Q: The target is a RimJ/RimL family N-acetyltransferase from Micrococcales: MGLPTAQRIVFREMTTADLDLVHSLLGDPQVMAFYPRPKTLEECALWIRRNRDSYAALGFGLWILEDLSGRFLGECGLILQDINGGKVEVGYHLSPSAQGRGYAAEAARACIEFAREKDIGDLIAIIDPANAASRAVALSAGMSWWRNEIVFGGQKEIYRIVLSASAVSFAT

The starting design is an 81-residue minibinder: WSEELDDLIREVLELAKRGDETRIVRVYYKIFRHAKKNGVDLTKVVDAVAKYFRKNGSKNEKELADRLRAFLRLFQYRRER

Co-folded model of the target and the binder:
Amino acid sequence: MGLPTAQRIVFREMTTADLDLVHSLLGDPQVMAFYPRPKTLEECALWIRRNRDSYAALGFGLWILEDLSGRFLGECGLILQDINGGKVEVGYHLSPSAQGRGYAAEAARACIEFAREKDIGDLIAIIDPANAASRAVALSAGMSWWRNEIVFGGQKEIYRIVLSASAVSFAT
Amino acid sequence: WSEELDDLIREVLELAKRGDETRIVRVYYKIFRHAKKNGVDLTKVVDAVAKYFRKNGSKNEKELADRLRAFLRLFQYRRER
Repeated sequence: MGLPTAQRIVFREMTTADLDLVHSLLGDPQVMAFYPRPKTLEECALWIRRNRDSYAALGFGLWILEDLSGRFLGECGLILQDINGGKVEVGYHLSPSAQGRGYAAEAARACIEFAREKDIGDLIAIIDPANAASRAVALSAGMSWWRNEIVFGGQKEIYRIVLSASAVSFAT
Repeated sequence: WSEELDDLIREVLELAKRGDETRIVRVYYKIFRHAKKNGVDLTKVVDAVAKYFRKNGSKNEKELADRLRAFLRLFQYRRER
């Protein structure tokens, strides 16, 4: 299975050795400001396991992002969601020091091209209405508002990009 | 357990013979939705499908069953946003 490619970013799979690194990101209240709470260390271990299952089953998941010198930037990747007949979501979280430098948009665009190469018909992003930074990333990556929907116990904005005119959900 | 589920499992084996990775994943999703719609325990689905693939498949049956197992686990993790 391949990895997305980008100009300033190296993608790699998460492993169990990344537990503290993933927790430094998803356990940070600033990073997780639009989520009910930051993840505990145990929840981060489960997150790594989920993504390793996703790599094995689908050939994609959330990947670790590093810059060209090997510095950790955050995570970005693709998640199969059981909504609307099966939709692939693009998700991204950056460390505070990496934010505001165009990395999330660059990573999201690389994931969109990866999805196109895998014949995935469309992608969505699920965005908290208050999260303007995440919305800006989705728009910069070429996604557009699709609908509002109650997901994960709250009202979300769903952004979408169609990658194939004849594309259908996983259920069709 | 149903005839529809049996048909989907057979479809996975046919697609594996052709090397159609994209369509195999789509059938895995249909298996998941069928089990969910009918209240079938996903753990039992995994076990039964792994057994079926071992009895009725080619040399890649364990890999296909392991991949389905990983696929179904994706929907057993708690999702928080």

How does it sit?

A: The binder's second helix lies against target Asp82, Gly85, Gly86 and Phe170. Its fourth helix meets the target helix bearing Asp53, Ala57 and Leu58, and its tail reaches target Tyr35. All structures and binding changes here are computed, with no measurement to confirm them.

Q: Binder Arg26 hydrogen-bonds to target Ser169's backbone and rests on Phe170; binder Arg78 has no steady partner. Do arginine 26 to lysine and arginine 78 to asparagine improve or spoil binding?

A: Neither, by prediction, so the starting design remains the template, the best so far. Lys26 keeps Phe170 without the hydrogen bond, which may be dispensable. Asn78 makes no lasting contact.

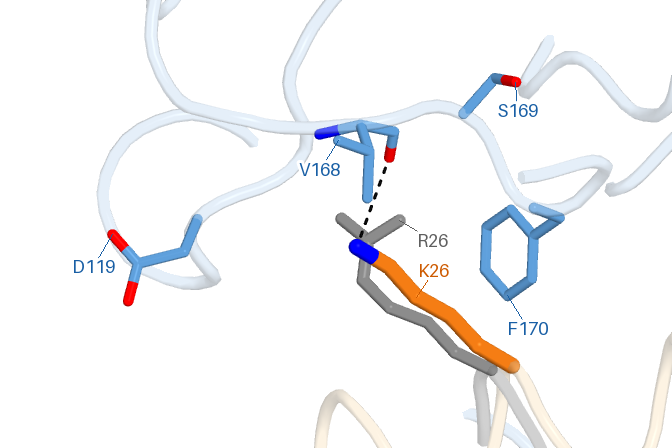
Arginine 26 to lysine near target Ser169 and Phe170, with the old side chain gray, the new orange and target residues blue. The close-ups each come from a single predicted structure, whose polar contacts are dashed; some don't hold up in repeat predictions, and the text doesn't count them.

Q: Binder Tyr29 lies against target Gly85, Gly86, Phe170 and Ala171, hydrogen-bonding to Asp82 and Gly86's backbone. Binder Phe71 touches target Ala57, Leu58 and Leu80. Is tyrosine 29 to glutamate with phenylalanine 71 to leucine an upgrade or a downgrade?

A: A large predicted downgrade. Glu29 has no steady partner and Leu71 keeps only Ala57. New tail contacts apparently cannot replace the aromatic packing.

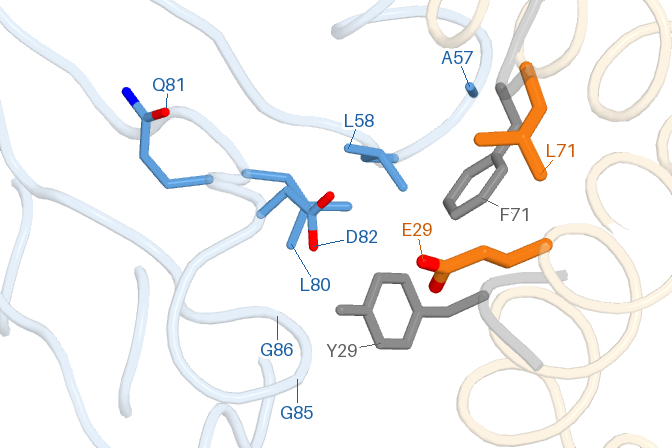
Tyrosine 29 to glutamate and phenylalanine 71 to leucine, with target Leu58, Leu80 and Asp82.

Q: Does tyrosine 29 to glutamate alone, at that same site, weaken binding?

A: Yes, greatly, in the model. Glu29 only grazes target Leu80 and Gly86, while binder Phe32 and Phe75 lose Asp82. Removing the ring and placing a negative charge near Asp82 probably both hurt.

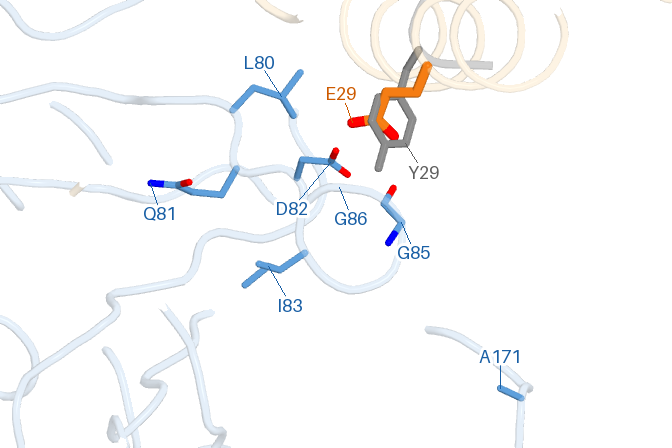
Tyrosine 29 to glutamate, with target Asp82, Gly85 and Gly86.

Q: Binder Leu74 sits among target Arg50, Asp53, Ser54 and Leu58. Binder Arg81 touches target Tyr35 and Phe152 and salt-bridges Glu89. Could leucine 74 to phenylalanine with arginine 81 to histidine weaken the interaction?

A: Yes, a large loss is predicted. Phe74 trades Asp53 and Leu58 for Leu80, and His81 hardly reaches the target. Either awkward bulk or the lost tail contacts could be responsible.

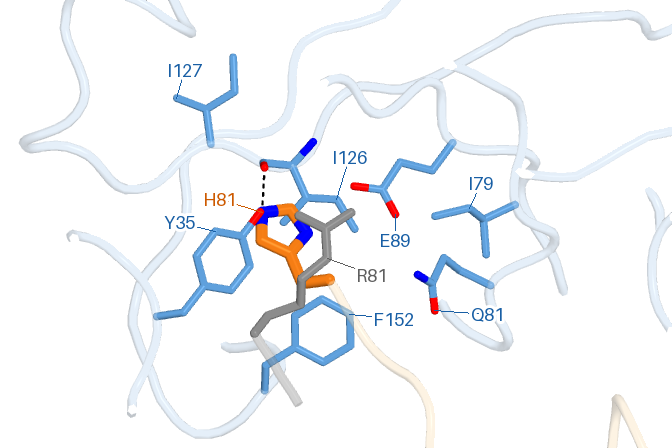
Arginine 81 to histidine, with target Tyr35, Glu89 and Phe152.

Q: Binder Ile9 has no steady target contact, and binder Lys30 just brushes target Phe170, Ala171 and Thr172. Is binding better after isoleucine 9 to alanine with lysine 30 to glutamine?

A: Better, the prediction says, and this candidate becomes the template. Neither new residue holds a steady contact, so the contacts don't explain the gain.

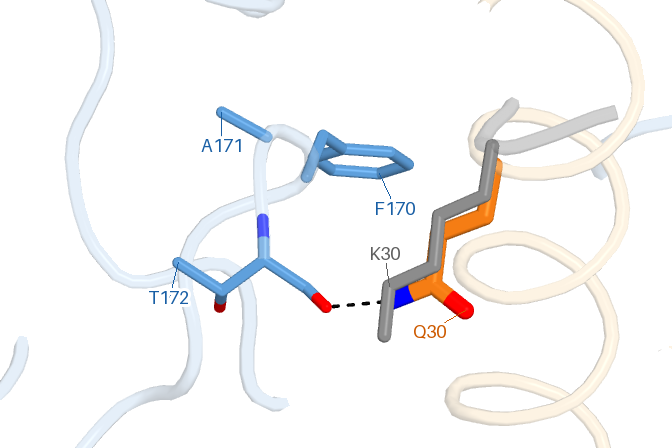
Lysine 30 to glutamine, with target Phe170, Ala171 and Thr172.

Q: Binder Arg78 still lacks a steady partner. What happens with arginine 78 to asparagine alone?

A: Computed binding stays put, as does the template. Asn78 forms a backbone hydrogen bond with target Arg50, which seems to add little.

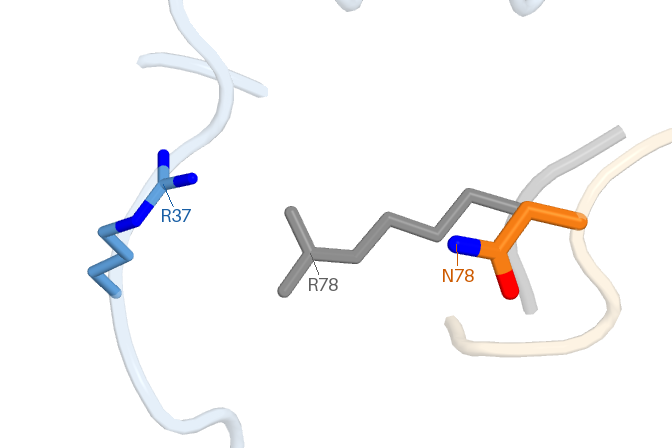
Arginine 78 to asparagine, with target Arg37.

Q: Binder Val25 touches target Leu58 and Phe170; binder Arg67 lies on target Ala57 and hydrogen-bonds to its backbone. Do valine 25 to isoleucine and arginine 67 to proline improve or spoil binding?

A: They are predicted to spoil it. Ile25 keeps both partners, but Pro67 only skims Ala56 and Ala57. Proline, which loses the hydrogen bond and can strain a helix, is the likelier cause, though it is not isolated.

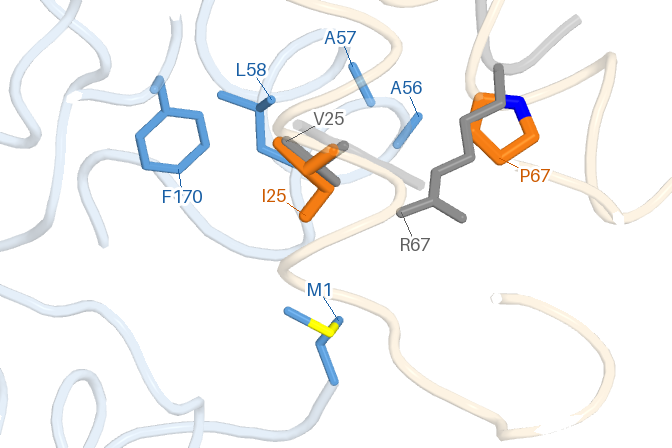
Valine 25 to isoleucine and arginine 67 to proline, with target Ala57, Leu58 and Phe170.

Q: Binder Phe32 rests against target Asp82. Is phenylalanine 32 to tryptophan an upgrade or a downgrade?

A: A sideways move in the model, and not kept. Trp32 also rests on Asp82, so the larger ring seems to offer nothing extra.

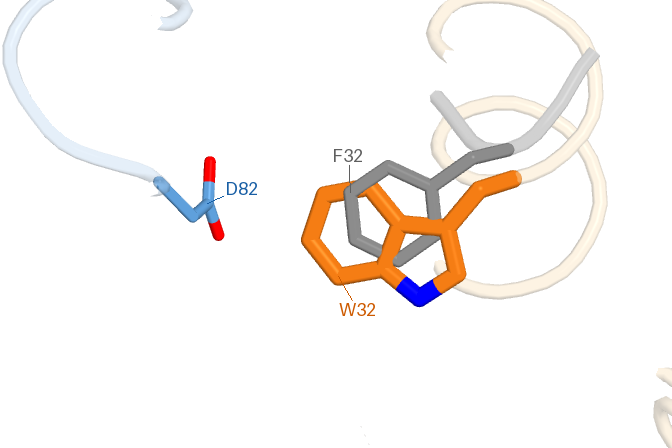
Phenylalanine 32 to tryptophan, with target Asp82.

Q: In the template, binder Arg33 salt-bridges target Asp82, and binder Ala70 lightly touches target Asp53, Ala56 and Ala57. Do arginine 33 to tyrosine and alanine 70 to threonine weaken binding?

A: No, predicted binding strengthens, and both mutations join the template. Tyr33 settles on Ala171 and Thr70 against Asp53 and Ala57, while binder Gln30 gains contacts with Phe170 and Ala171. Closer packing may outweigh the lost salt bridge, though neither mutation can be credited alone.

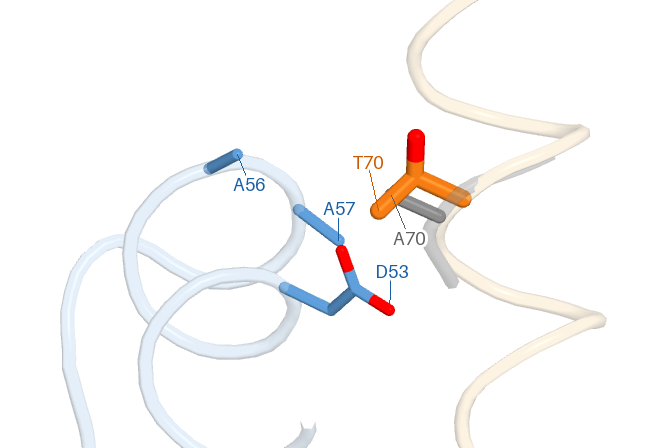
Alanine 70 to threonine, with target Asp53, Ala56 and Ala57.

Q: Binder Gln30 now hydrogen-bonds to the backbones of target Phe170 and Thr172 and touches Ala171. Binder Phe71 covers target Ala57, Leu58 and Leu80. Could glutamine 30 to arginine with phenylalanine 71 to alanine weaken the interaction?

A: Yes, severely, by prediction. Arg30 finds no steady partner, Ala71 scarcely reaches Ala57, and binder Tyr29 loses Phe170 and Ala171. Both helices appear to lose their hold, so the blame cannot be divided.

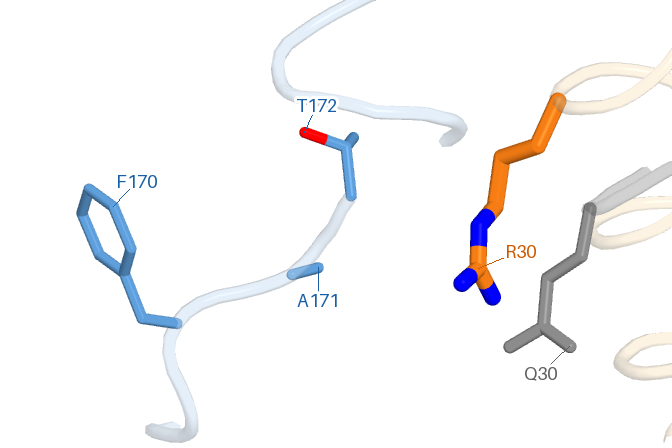
Glutamine 30 to arginine, with target Phe170, Ala171 and Thr172.

Q: In this template, binder Arg78 grazes target Arg50. Is binding better after arginine 78 to asparagine here?

A: Not better; it is modelled as about unchanged, and the template stays. The backbone hydrogen bond with Arg50 returns, again suggesting that it matters little.

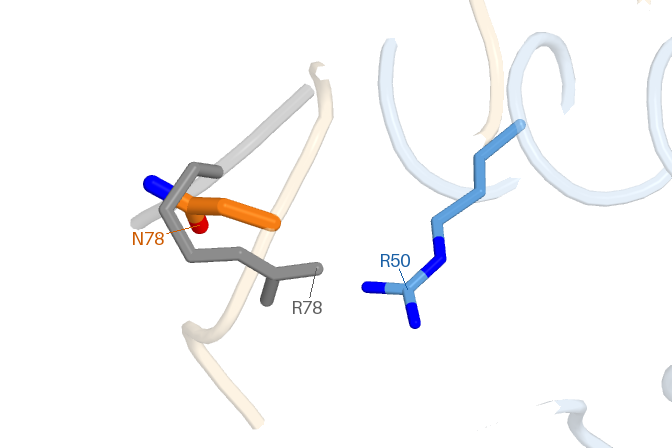
Arginine 78 to asparagine, with target Arg50.

Q: Binder Arg26 and Arg67 hydrogen-bond to the backbones of target Ser169 and Ala57, respectively. What happens with arginine 26 to methionine and arginine 67 to phenylalanine?

A: Predicted binding falls sharply, with no reliable placement of the binder. Neither new side chain can donate those hydrogen bonds, which may contribute, though the lysine candidate managed without the one at 26.

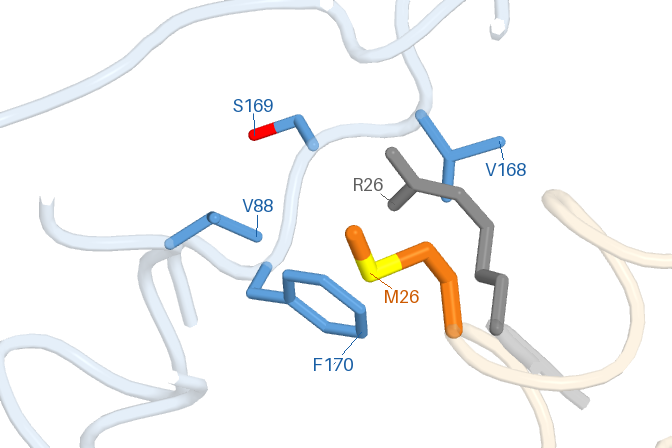
Arginine 26 to methionine, with target Ser169 and Phe170.

Q: Does arginine 26 to histidine, at that site beside target Ser169 and Phe170, improve or spoil binding?

A: It seems to do neither in the model, and is not kept. His26 rests on Phe170 and hydrogen-bonds to its backbone, plausibly standing in for arginine.

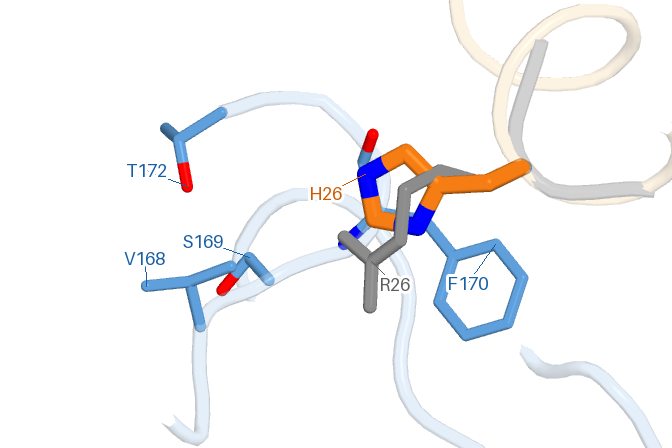
Arginine 26 to histidine, with target Ser169, Phe170 and Thr172.

Q: Binder Phe32 currently has no steady target contact, and binder Tyr33 touches target Ala171. Is phenylalanine 32 to asparagine with tyrosine 33 to phenylalanine an upgrade or a downgrade?

A: A steep computed downgrade, leaving no trustworthy binding arrangement. The old contacts don't explain it. Asparagine suits helices poorly and might unsettle the binder itself, but that is a guess.

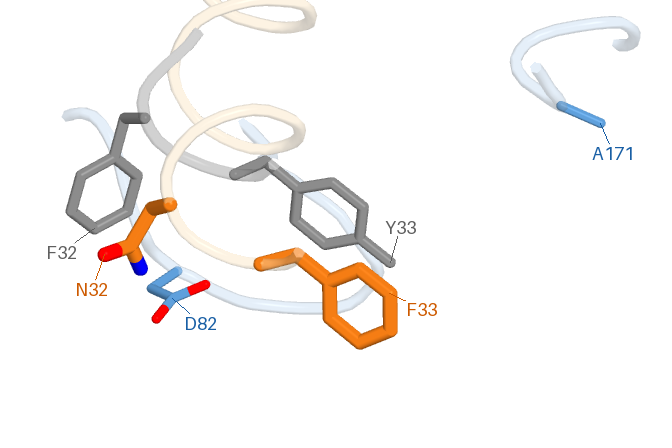
Phenylalanine 32 to asparagine and tyrosine 33 to phenylalanine, with target Asp82 and Ala171.

Q: Binder Arg81 salt-bridges target Glu89. Does arginine 81 to tryptophan weaken binding?

A: No, it is predicted to strengthen it, and this becomes the template. Trp81 lies against target Tyr35, Pro36, Arg37 and Lys39, hydrogen-bonding to Arg37's backbone. Its broad ring probably gains more from this loop than the salt bridge provided.

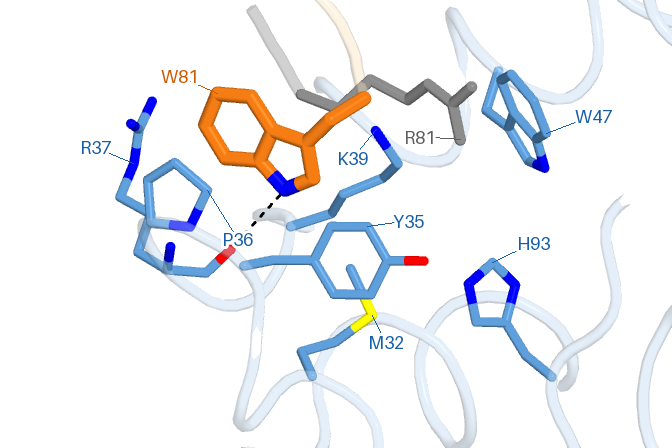
Arginine 81 to tryptophan, with target Tyr35, Pro36, Arg37 and Lys39.

Q: Binder Leu74 touches target Asp53, Ser54 and Leu58; binder Arg78 has no steady contact. Could leucine 74 to valine with arginine 78 to asparagine weaken the interaction?

A: Unlikely; predicted binding stays similar, and the template is unchanged. Val74 keeps the same partners and Asn78 holds none, so a smaller nonpolar side chain seems sufficient at 74.

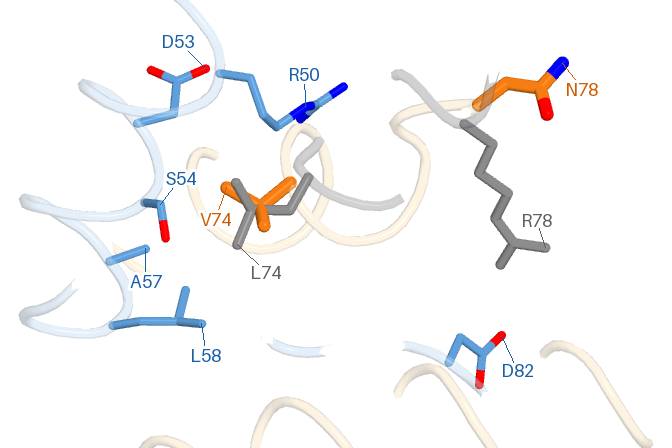
Leucine 74 to valine and arginine 78 to asparagine, with target Asp53, Ser54 and Leu58.

Q: Is binding better after leucine 74 to asparagine, at that same spot?

A: No, it is predicted to be far worse, and the binder cannot be placed with confidence. Asparagine is close to leucine in size, so the likely trouble is a polar amide against target Leu58, or a less stable helix.

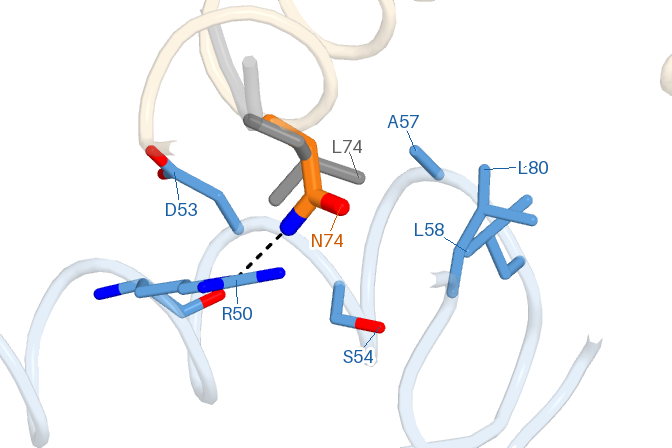
Leucine 74 to asparagine, with target Asp53, Ser54 and Leu58.

Q: Which design is best overall?

A: The one combining isoleucine 9 to alanine, lysine 30 to glutamine, arginine 33 to tyrosine, alanine 70 to threonine and arginine 81 to tryptophan. It is predicted to bind far better than the start, with a confidently modelled interface.

Its sequence is: WSEELDDLAREVLELAKRGDETRIVRVYYQIFYHAKKNGVDLTKVVDAVAKYFRKNGSKNEKELADRLRTFLRLFQYRREW

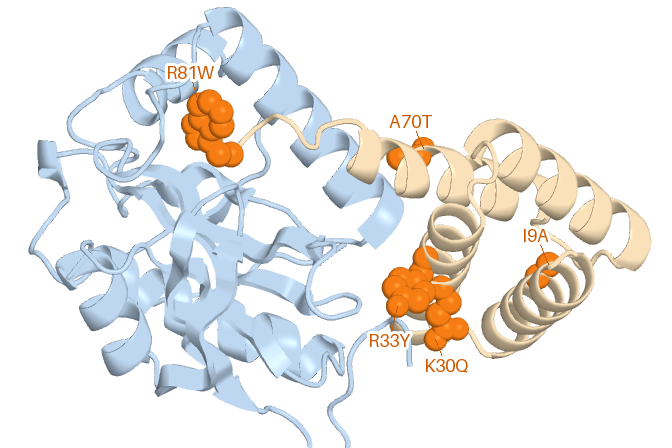
The final complex, target pale blue and binder pale orange, with side chains that differ from the start as orange spheres.

Q: What does this target want from a binder?

A: The predictions favor tyrosine at binder position 29, between target Asp82 and Phe170; a modest nonpolar side chain at 74, against target Leu58; and tryptophan at 81, along the target's Tyr35 loop. On evidence from paired mutations only, they also favor Gln30 and Tyr33 by target Ala171, Arg67 and Thr70 by target Ala57, and Phe71 over target Leu58 and Leu80. Binder position 26 accepts arginine, lysine or histidine, 32 accepts phenylalanine or tryptophan, and 78 accepts arginine or asparagine.

They argue against glutamate at 29 and asparagine at 74. Less certainly, they discourage shrinking Phe71, putting proline or phenylalanine at 67, and using phenylalanine at 74 or asparagine at 32.